The target is a bacterial MerR family transcriptional regulator: MKKYFTIGETAALLGVSTQTLRFYDKKSILKPGYTDNENGYRYYTFEQFHYIDRIKYLQKMNMSLSDIKTIMESGDKIN

The starting antibody Fv, with heavy (H:) and light (L:) chains each numbered sequentially: VH: EVQLQESGPSLVKPSQTLSLTCSVTGDSITNNPWSWIRKFPGNKLEYMGYIDMEGDSEYHPSLKSRISITRDTSKNQYYLQLNSVTTEDTATYYCASGDGFVWGAGTTVTVSS VL: DIVLTQSPATLSVTPGDSVSLSCRASQSIESSLHWYQQKSHESPRLLIKYASTLESGIPSRFSGSGSGTDFTLSINSVETEDFGMYFCQQNEREPFTFGGGTKLEIK

The predicted pose of the binder on its target:
């Protein structure tokens, strides 16, 4: 199994835009698993894909970005 | 399904401000980033910039000093302003979704005396 | 800025021919390369996303390949509706950029 995925590969697999993933990073909603120090490229892990899907879902339910960030940071169990 | 429609003047005089509106239906503009792209005579495409889900914008560096992309969430619209236009800004202007895969019909703007 | 160089600038073919269009990036964009078709007086239409994924509703005669810096759009057995402009676009690095286009025209 591939360990790291580029921002483009992640966007393709999850059906989100690369701008959305950059936005999540910029607002510290979800940071890349790894950022290359020399070229600045963002890499995501397979384990992060679930979090990206959750953020997408919460946004569609009109949850504020502040609340989404808080929930993601706390590891809160959402039902 | 998401649909985008550009509107605005087809003729703008040099040194004036070009102002365009994109009306979005089928999704809330707060759920995605949204872009402006233009196509020059001669088929050259330029990605001008986008507005993110919090209303903050990112611009192509060559346009940064004279471009503004804003939105009105109550109207589900986002806007392009391009200041100090010249004839070199004559192009067809498109709005597009943040996934980059849905485009408006385009609106042709001529900059001429 | 990442420069995308498309070649050839113009490709004249007869319906039924198979063709390949090239897009080369000035630095690696991995697989973040997308192909669009634009016919006269229409908006660009997405054909291929992420180098090789065929967009829903696009005929299977279109295919894409490549990664890194060298990318190819292939059309098996060109049909009359395929004539028009083809653009590549990258969104791996800001500012996002387009290639200069290839015109596919009837011979």
């Amino acid at each position: 199994m591939k360990k790291y995925f580029t921002i483009g590969e992640t966007a393709a697999l999850l059906g989100v835009s690369t701008q959305t993933l950059r936005f999540y990073d910029k607002k510290s909603i979800l940071k890349p698993g790894y950022t290359d120090n020399e070229n600045g490229y963002r890499y995501y892990t397979f384990e992060q894909f679930h979090y990206i899907d959750r953020i997408k879902y919460l946004q569609k339910m009109n949850m504020s970005l502040s609340d989404i960030k808080t929930i993601m940071e706390s590891g809160d169990k959402i039902n | 399904e998401v649909q985008l429609q550009e509107s605005g003047p087809s003729l703008v005089k040099p040194s004036q401000t070009l102002s365009l509106t994109c009306s979005v239906t089928g999704d809330s503009i707060t759920n995605n980033p949204w872009s402006w792209i233009r196509k020059f005579p001669g088929n050259k495409l330029e990605y001008m910039g986008y507005i993110d889900m919090e209303g903050d914008s990112e611009y192509h560096p060559s346009l940064k000093s004279r471009i503004s992309i804003t939105r009105d969430t109550s109207k589900n619209q986002y806007y392009l302003q391009l200041n100090s236009v010249t004839t070199e800004d004559t192009a067809t202007y498109y709005c597009a979704s943040g996934d980059g895969f849905v485009w408006g019909a385009g609106t042709t703007v001529t900059v001429s005396s | 800025d990442i420069v995308l160089t498309q070649s050839p600038a113009t490709l004249s073919v007869t319906p039924g021919d198979s063709v390949s269009l090239s897009c080369r990036a000035s630095q690696s964009i991995e697989s973040s390369l997308h192909w669009y078709q634009q016919k006269s007086h229409e908006s660009p239409r997405l054909l291929i996303k992420y180098a090789s994924t065929l967009e829903s509703g696009i005929p299977s005669r279109f295919s894409g390949s490549g990664s890194g810096t060298d990318f190819t759009l292939s059309i098996n057995s060109v049909e009359t509706e395929d004539f028009g402009m083809y653009f590549c676009q990258q969104n791996e690095r800001e500012p996002f950029t387009f290639g200069g286009g290839t015109k596919l025209e009837i011979k």

Every effect reported here rests on a model's assessment of a predicted interface, so structures and outcomes alike are computed, not measured.

What happens on changing L:glutamate 92 to isoleucine in CDR-L3? The edit is predicted to stabilize the complex, and this mutant becomes the current lead. Both residues hydrogen-bond to target Arg22 through their backbone, but isoleucine also rests against target Tyr41. A branched hydrocarbon probably suits that aromatic ring better than a carboxylate does.

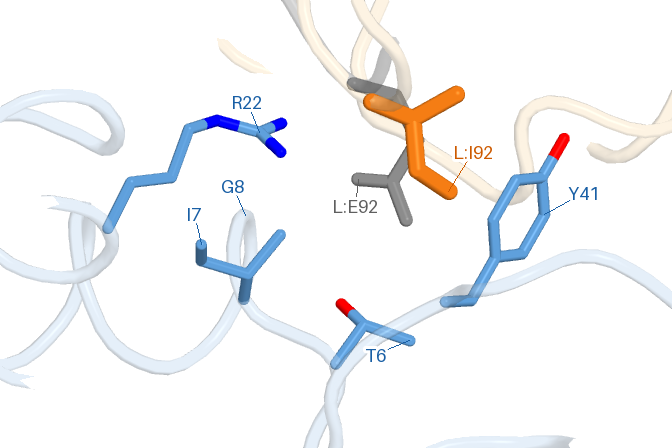
L:glutamate 92 to isoleucine, with the old side chain gray, the new one orange, and target residues including Arg22 and Tyr41 blue. Dashes in these pictures mark polar contacts in a single prediction; the discussion ignores those that don't recur across predictions.

How does changing L:glutamate 30 to histidine in CDR-L1 fare? It too is predicted to stabilize the complex, and is carried forward. Histidine gives up a hydrogen bond to target Tyr43, keeps contact with target Thr6 and reaches Tyr41, while L:Ile92 now meets Thr6 as well. Fuller coverage of this patch seems to outweigh the lost bond.

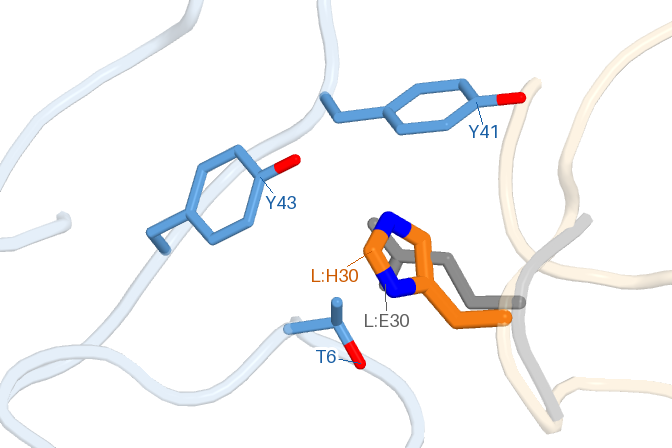
L:glutamate 30 to histidine beside target Thr6, Tyr41 and Tyr43.

What about changing L:serine 28 to glycine, L:isoleucine 92 to threonine and L:arginine 93 to leucine in those same loops? Strong destabilization is predicted, so the current lead stays. L:Gly28 retains the backbone bond to target Tyr41, but L:Thr92 loses target Thr6, and L:Leu93 cannot make arginine's hydrogen bond to the backbone of target Asn39. Either loss, or glycine's flexibility, could contribute.

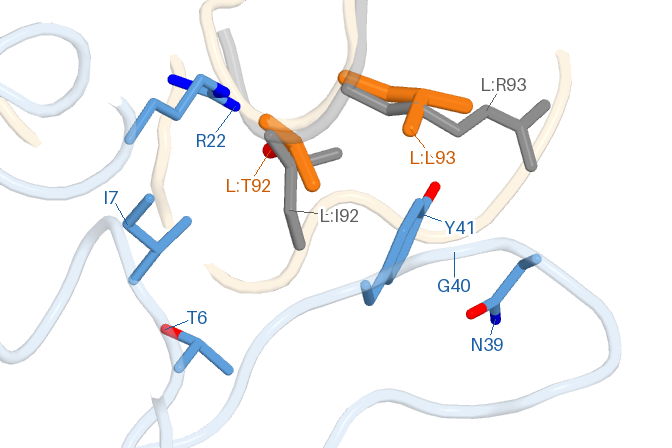
L:isoleucine 92 to threonine and L:arginine 93 to leucine near target Thr6, Asn39 and Tyr41.

What follows from changing L:isoleucine 29 to histidine in CDR-L1? The mutant is predicted to destabilize the complex greatly and is dropped. Either residue only grazes target Tyr41, yet neighboring contacts shift: L:Gln27 loses its hydrogen bond to Tyr41, and L:Ile92 trades target Thr6 for Ile7. The original isoleucine may support the loop from within.

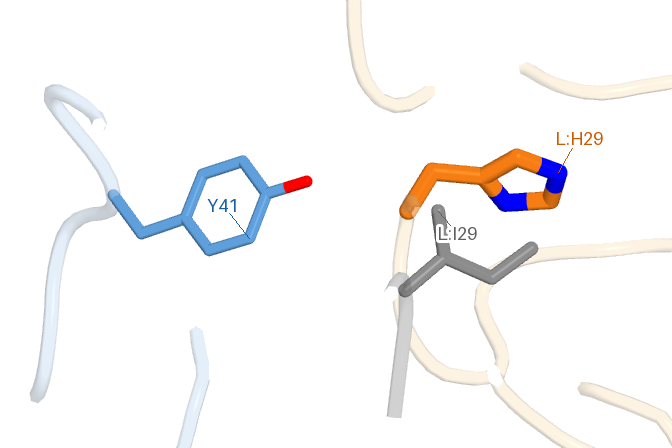
L:isoleucine 29 to histidine next to target Tyr41.

In CDR-H2, what does changing H:methionine 53 to proline do? Predicted stability is about the same, and the current lead keeps methionine. Proline still meets target Phe23 and exchanges target Thr20 for Leu65, while H:Tyr47 loses a hydrogen bond to target Gln19. One nonpolar contact may roughly replace another.

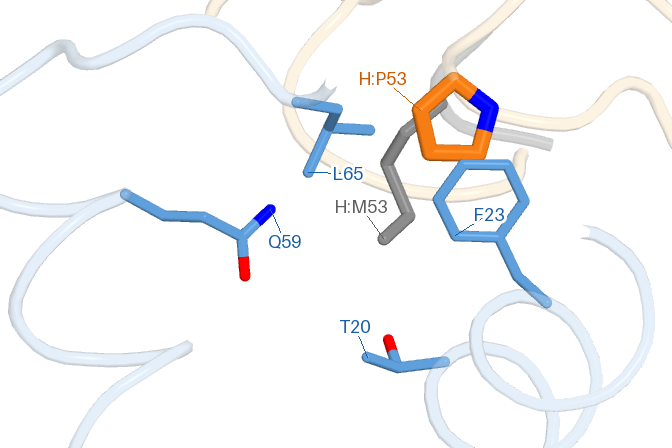
H:methionine 53 to proline among target Thr20, Phe23 and Leu65.

And changing H:glycine 98 to serine in CDR-H3? This is predicted to destabilize the complex, so glycine stays. Glycine only brushes target Gln19, whereas serine lies against it, bonds to it through the backbone and also hydrogen-bonds to target Ser17. These gains do not explain the result; perhaps the loop needs glycine's backbone freedom.

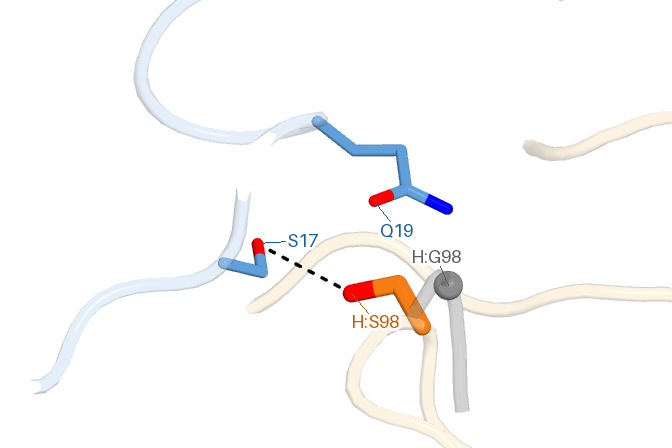
H:glycine 98 to serine beside target Ser17 and Gln19.

What comes of changing H:glutamate 58 to arginine in CDR-H2, H:glycine 98 to glutamate in CDR-H3 and L:glutamate 94 to leucine in CDR-L3? The set is predicted to destabilize the complex sharply and is discarded. The salt bridge from H:Glu58 to target Lys26 disappears, and the binder sits differently, with H:Arg58 bonding to the backbone of target Gln59, L:Leu94 touching target Asn62 and H:Glu98 finding no lasting partner. Charge reversal beside Lys26 is one plausible cause.

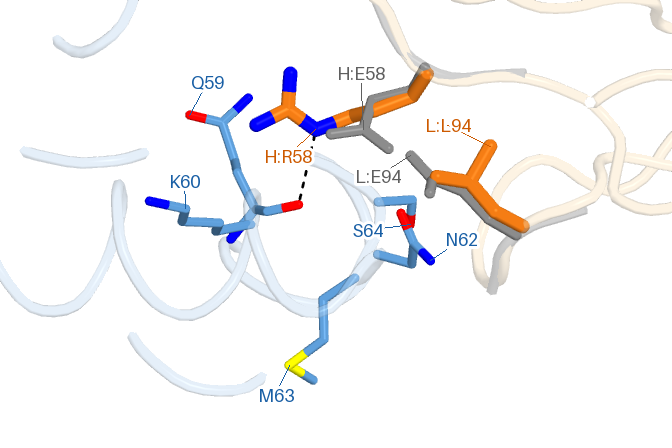
L:glutamate 94 to leucine and H:glutamate 58 to arginine near target Gln59 and Asn62, with the old binder laid onto the new pose.

How does H:methionine 53 to proline fare alongside H:glycine 100 to proline in CDR-H3 and L:phenylalanine 96 to tyrosine in CDR-L3? Together they are predicted to stabilize the complex, and all three enter the current lead. Tyrosine keeps the ring's contacts with target Gln19 and Arg22 and adds hydrogen bonds to target Thr18 and Arg22, while H:Ser35 gains one to Gln19. H:Pro53 touches target Phe23, and position 100 still makes no consistent contact. The new hydroxyl is an appealing explanation, but it is not tested alone.

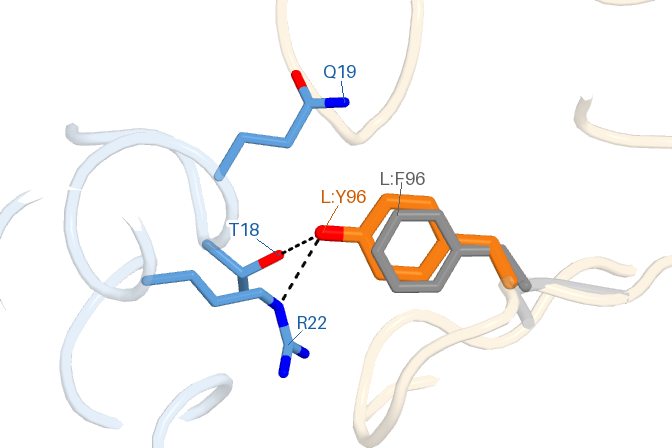
L:phenylalanine 96 to tyrosine among target Thr18, Gln19 and Arg22.

What if each light loop takes an edit: L:serine 32 to aspartate, L:tyrosine 50 to tryptophan and L:arginine 93 to lysine? The prediction is a destabilized complex, and none is kept. Aspartate hydrogen-bonds to target Thr6 and the Gly8 backbone, where serine had only glancing contact. Tryptophan adds target Ala11, and lysine preserves the bond to target Asn39. The contacts leave the outcome unexplained, though removing water from aspartate could be costly.

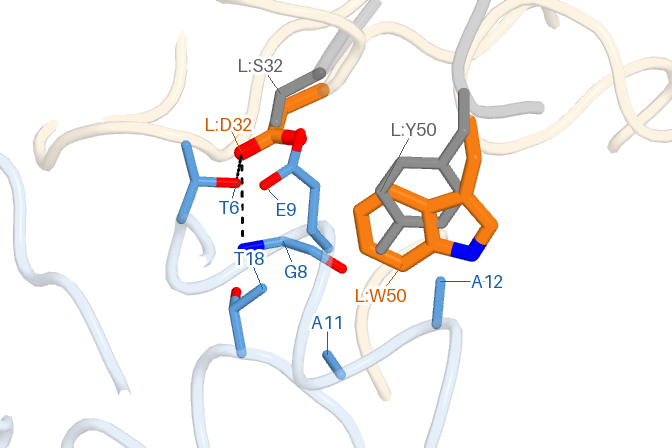
L:tyrosine 50 to tryptophan and L:serine 32 to aspartate near target Thr6, Gly8, Ala11 and Ala12.

What of H:tyrosine 50 to glutamine and H:glutamate 54 to glutamine in CDR-H2, with H:aspartate 99 to glutamate in CDR-H3? This mutant is predicted to destabilize the complex severely and is set aside. In the current lead, H:Tyr50 lies against target Gln19, H:Glu54 pairs with target Lys27, and H:Asp99 bonds to target Thr18 and Gln19. The mutant cannot be placed reliably, so its contacts are unknown.

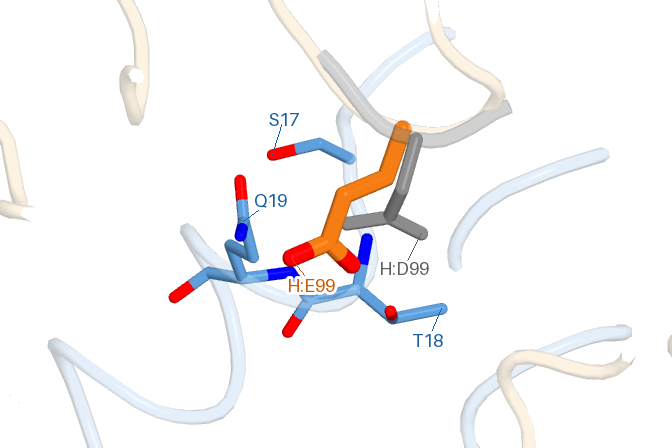
H:aspartate 99 to glutamate near target Ser17, Thr18 and Gln19, with the mutant laid onto the earlier pose.

Where do L:serine 32 to glutamine, L:asparagine 91 to glutamate and L:glutamate 94 to glutamine take the design? They are predicted to destabilize the complex strongly and are not adopted. L:Gln32 gains hydrogen bonds to target Thr6 and Gly8, L:Glu91 gains one to target Thr18, and L:Gln94 stays against target Arg22, while H:Tyr50 loses target Gln19. The added bonds may not repay the cost of enclosing larger polar groups.

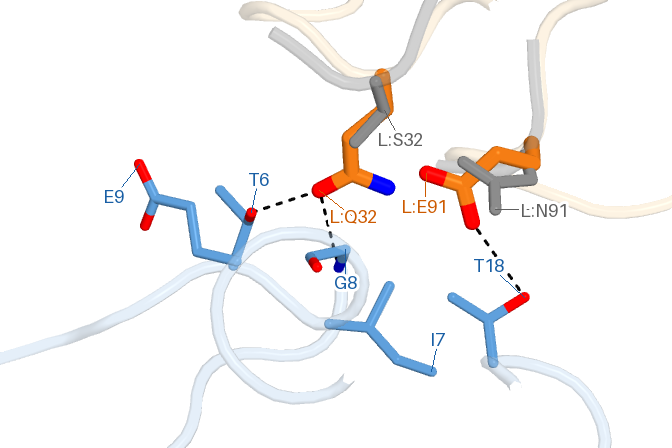
L:asparagine 91 to glutamate and L:serine 32 to glutamine near target Thr6, Gly8 and Thr18.

What does changing H:glutamate 58 to threonine do? Predicted stability is essentially unchanged, and glutamate is retained. A hydrogen bond to target Lys26 replaces the salt bridge, suggesting that a neutral polar partner suffices here.

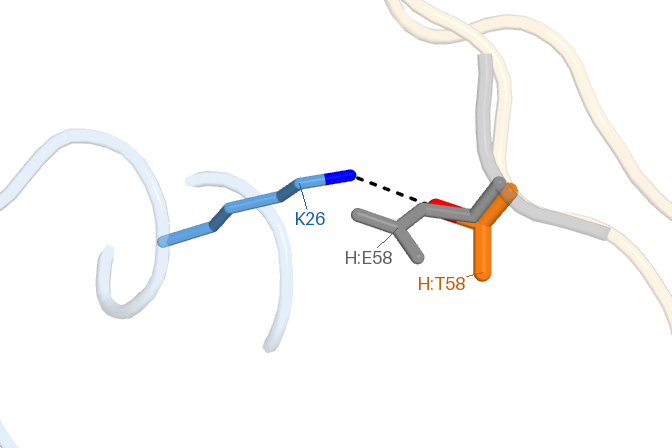
H:glutamate 58 to threonine beside target Lys26.

How about H:serine 35 to threonine in CDR-H1, with L:serine 32 to aspartate and L:isoleucine 92 to valine? The combination is predicted to destabilize the complex, leaving the current lead in place. Threonine keeps the bond to target Gln19, although H:Tyr47 loses its own. Aspartate again bonds to target Thr6 and nearby backbone, while the shorter valine no longer reaches Thr6. That echoes L:Thr92, though neither replacement is tested separately.

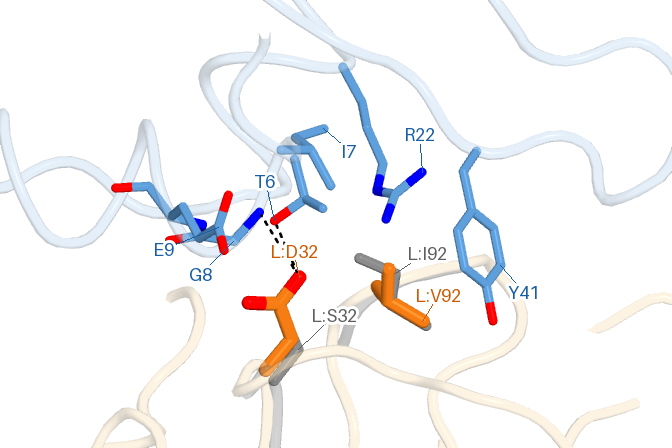
L:isoleucine 92 to valine and L:serine 32 to aspartate near target Thr6, Gly8, Glu9 and Tyr41.

What is the effect of changing H:aspartate 99 to tyrosine? A large destabilization is predicted, so aspartate stays. It hydrogen-bonds to target Thr18 and to the backbone of Thr18 and Gln19, whereas tyrosine keeps only the contact with target Ser17. A small carboxylate likely suits the exposed backbone amides at the start of this helix in a way a bulky ring cannot.

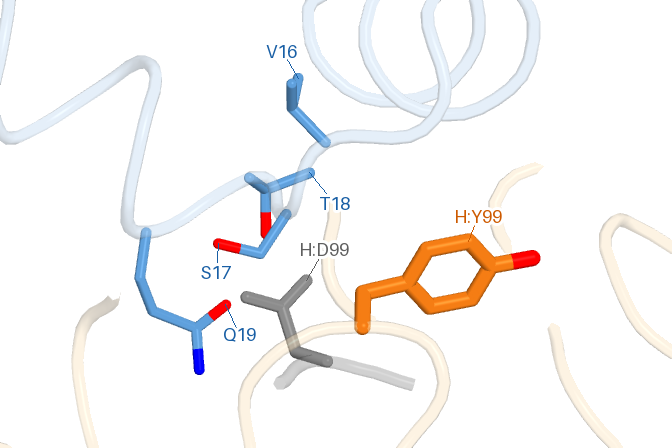
H:aspartate 99 to tyrosine beside target Ser17, Thr18 and Gln19.

What results from H:asparagine 31 to leucine in CDR-H1, with L:arginine 93 to alanine and L:proline 95 to asparagine in CDR-L3? The mutant is predicted to stabilize the complex and becomes the current lead. H:Leu31 just brushes target Gln59, Lys60 and Asn62, L:Ala93 gives up target Asn39 and Tyr41, and L:Asn95, like the proline, has no stable partner. However, L:Glu94 gains a salt bridge to target Lys26 and L:Asn91 settles against target Thr18, so the benefit may come from a readjusted loop.

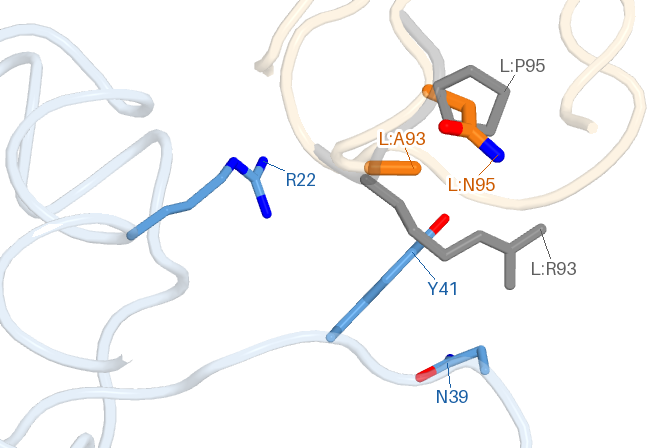
L:arginine 93 to alanine and L:proline 95 to asparagine with target Arg22, Asn39 and Tyr41.

How does the complex respond to changing H:proline 53 to isoleucine? The edit is predicted to destabilize it, and proline remains. Both residues touch target Phe23, so the contacts offer no explanation. Since methionine and proline performed alike earlier, isoleucine's branching near the backbone may be the difficulty.

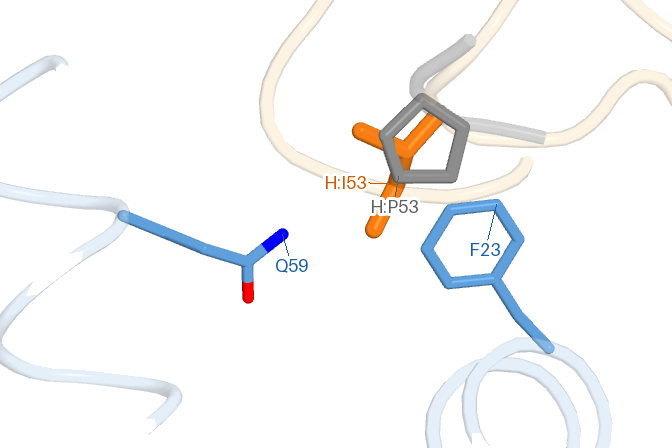
H:proline 53 to isoleucine near target Phe23 and Gln59.

What happens with H:aspartate 52 to leucine, H:proline 53 to alanine and L:glutamate 94 to leucine? They are predicted to destabilize the complex greatly and are rejected. The leucines keep nonpolar contact but forfeit salt bridges to target Lys27 and Lys26, alanine loses target Phe23, and H:Glu54 also parts from Phe23 and Lys27. Lost charge pairing is a likely contributor.

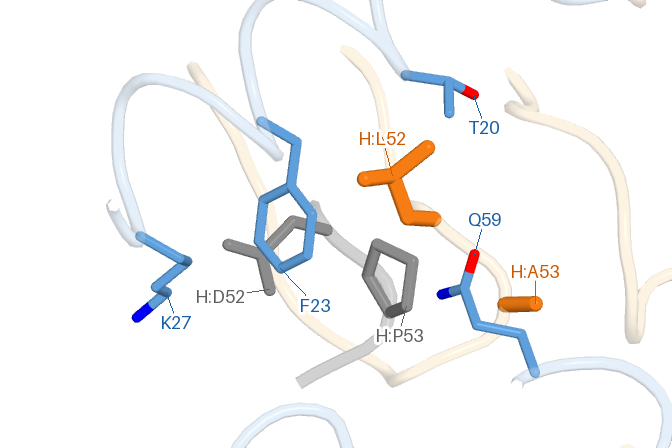
H:aspartate 52 to leucine and H:proline 53 to alanine near target Phe23 and Lys27.

The best design overall carries H:Leu31, H:Pro53, H:Pro100, L:His30, L:Ile92, L:Ala93, L:Asn95 and L:Tyr96. Its interface is modelled with confidence, and its complex is predicted to be far more stable than the starting one.

Its sequence is: VH: EVQLQESGPSLVKPSQTLSLTCSVTGDSITLNPWSWIRKFPGNKLEYMGYIDPEGDSEYHPSLKSRISITRDTSKNQYYLQLNSVTTEDTATYYCASGDPFVWGAGTTVTVSS VL: DIVLTQSPATLSVTPGDSVSLSCRASQSIHSSLHWYQQKSHESPRLLIKYASTLESGIPSRFSGSGSGTDFTLSINSVETEDFGMYFCQQNIAENYTFGGGTKLEIK

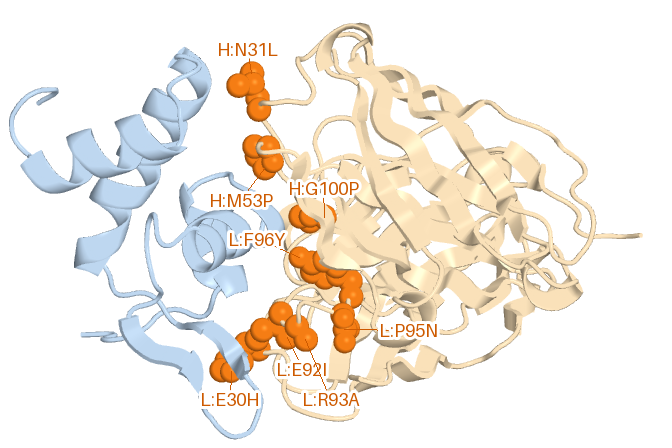
The whole final complex, with the target pale blue, the binder pale orange and the side chains that differ from the start as orange spheres.

Against this target, the predictions favor a binder that serves three patches. At target Ser17 to Arg22, they favor the short carboxylate of H:Asp99, glycine at H:98 and a hydrogen-bonding ring such as L:Tyr96, with H:Ser35, H:Tyr47 and H:Tyr50 surrounding Gln19. At target Thr6 and Tyr41, they prefer L:Ile92 and L:His30 to glutamates, with L:Ile29 left in place. Around target Phe23, Lys26 and Lys27, they favor proline or methionine at H:53 amid the acids H:Asp52, H:Glu54, H:Asp56 and L:Glu94, while H:58 accepts glutamate or threonine.

The predictions argue against stripping several of those acids, enlarging H:Gly98 or H:Asp99 and, less certainly, putting larger polar residues at L:32. Extra hydrogen bonds alone are a poor guide, since several mutants gain them and are still predicted to destabilize the complex.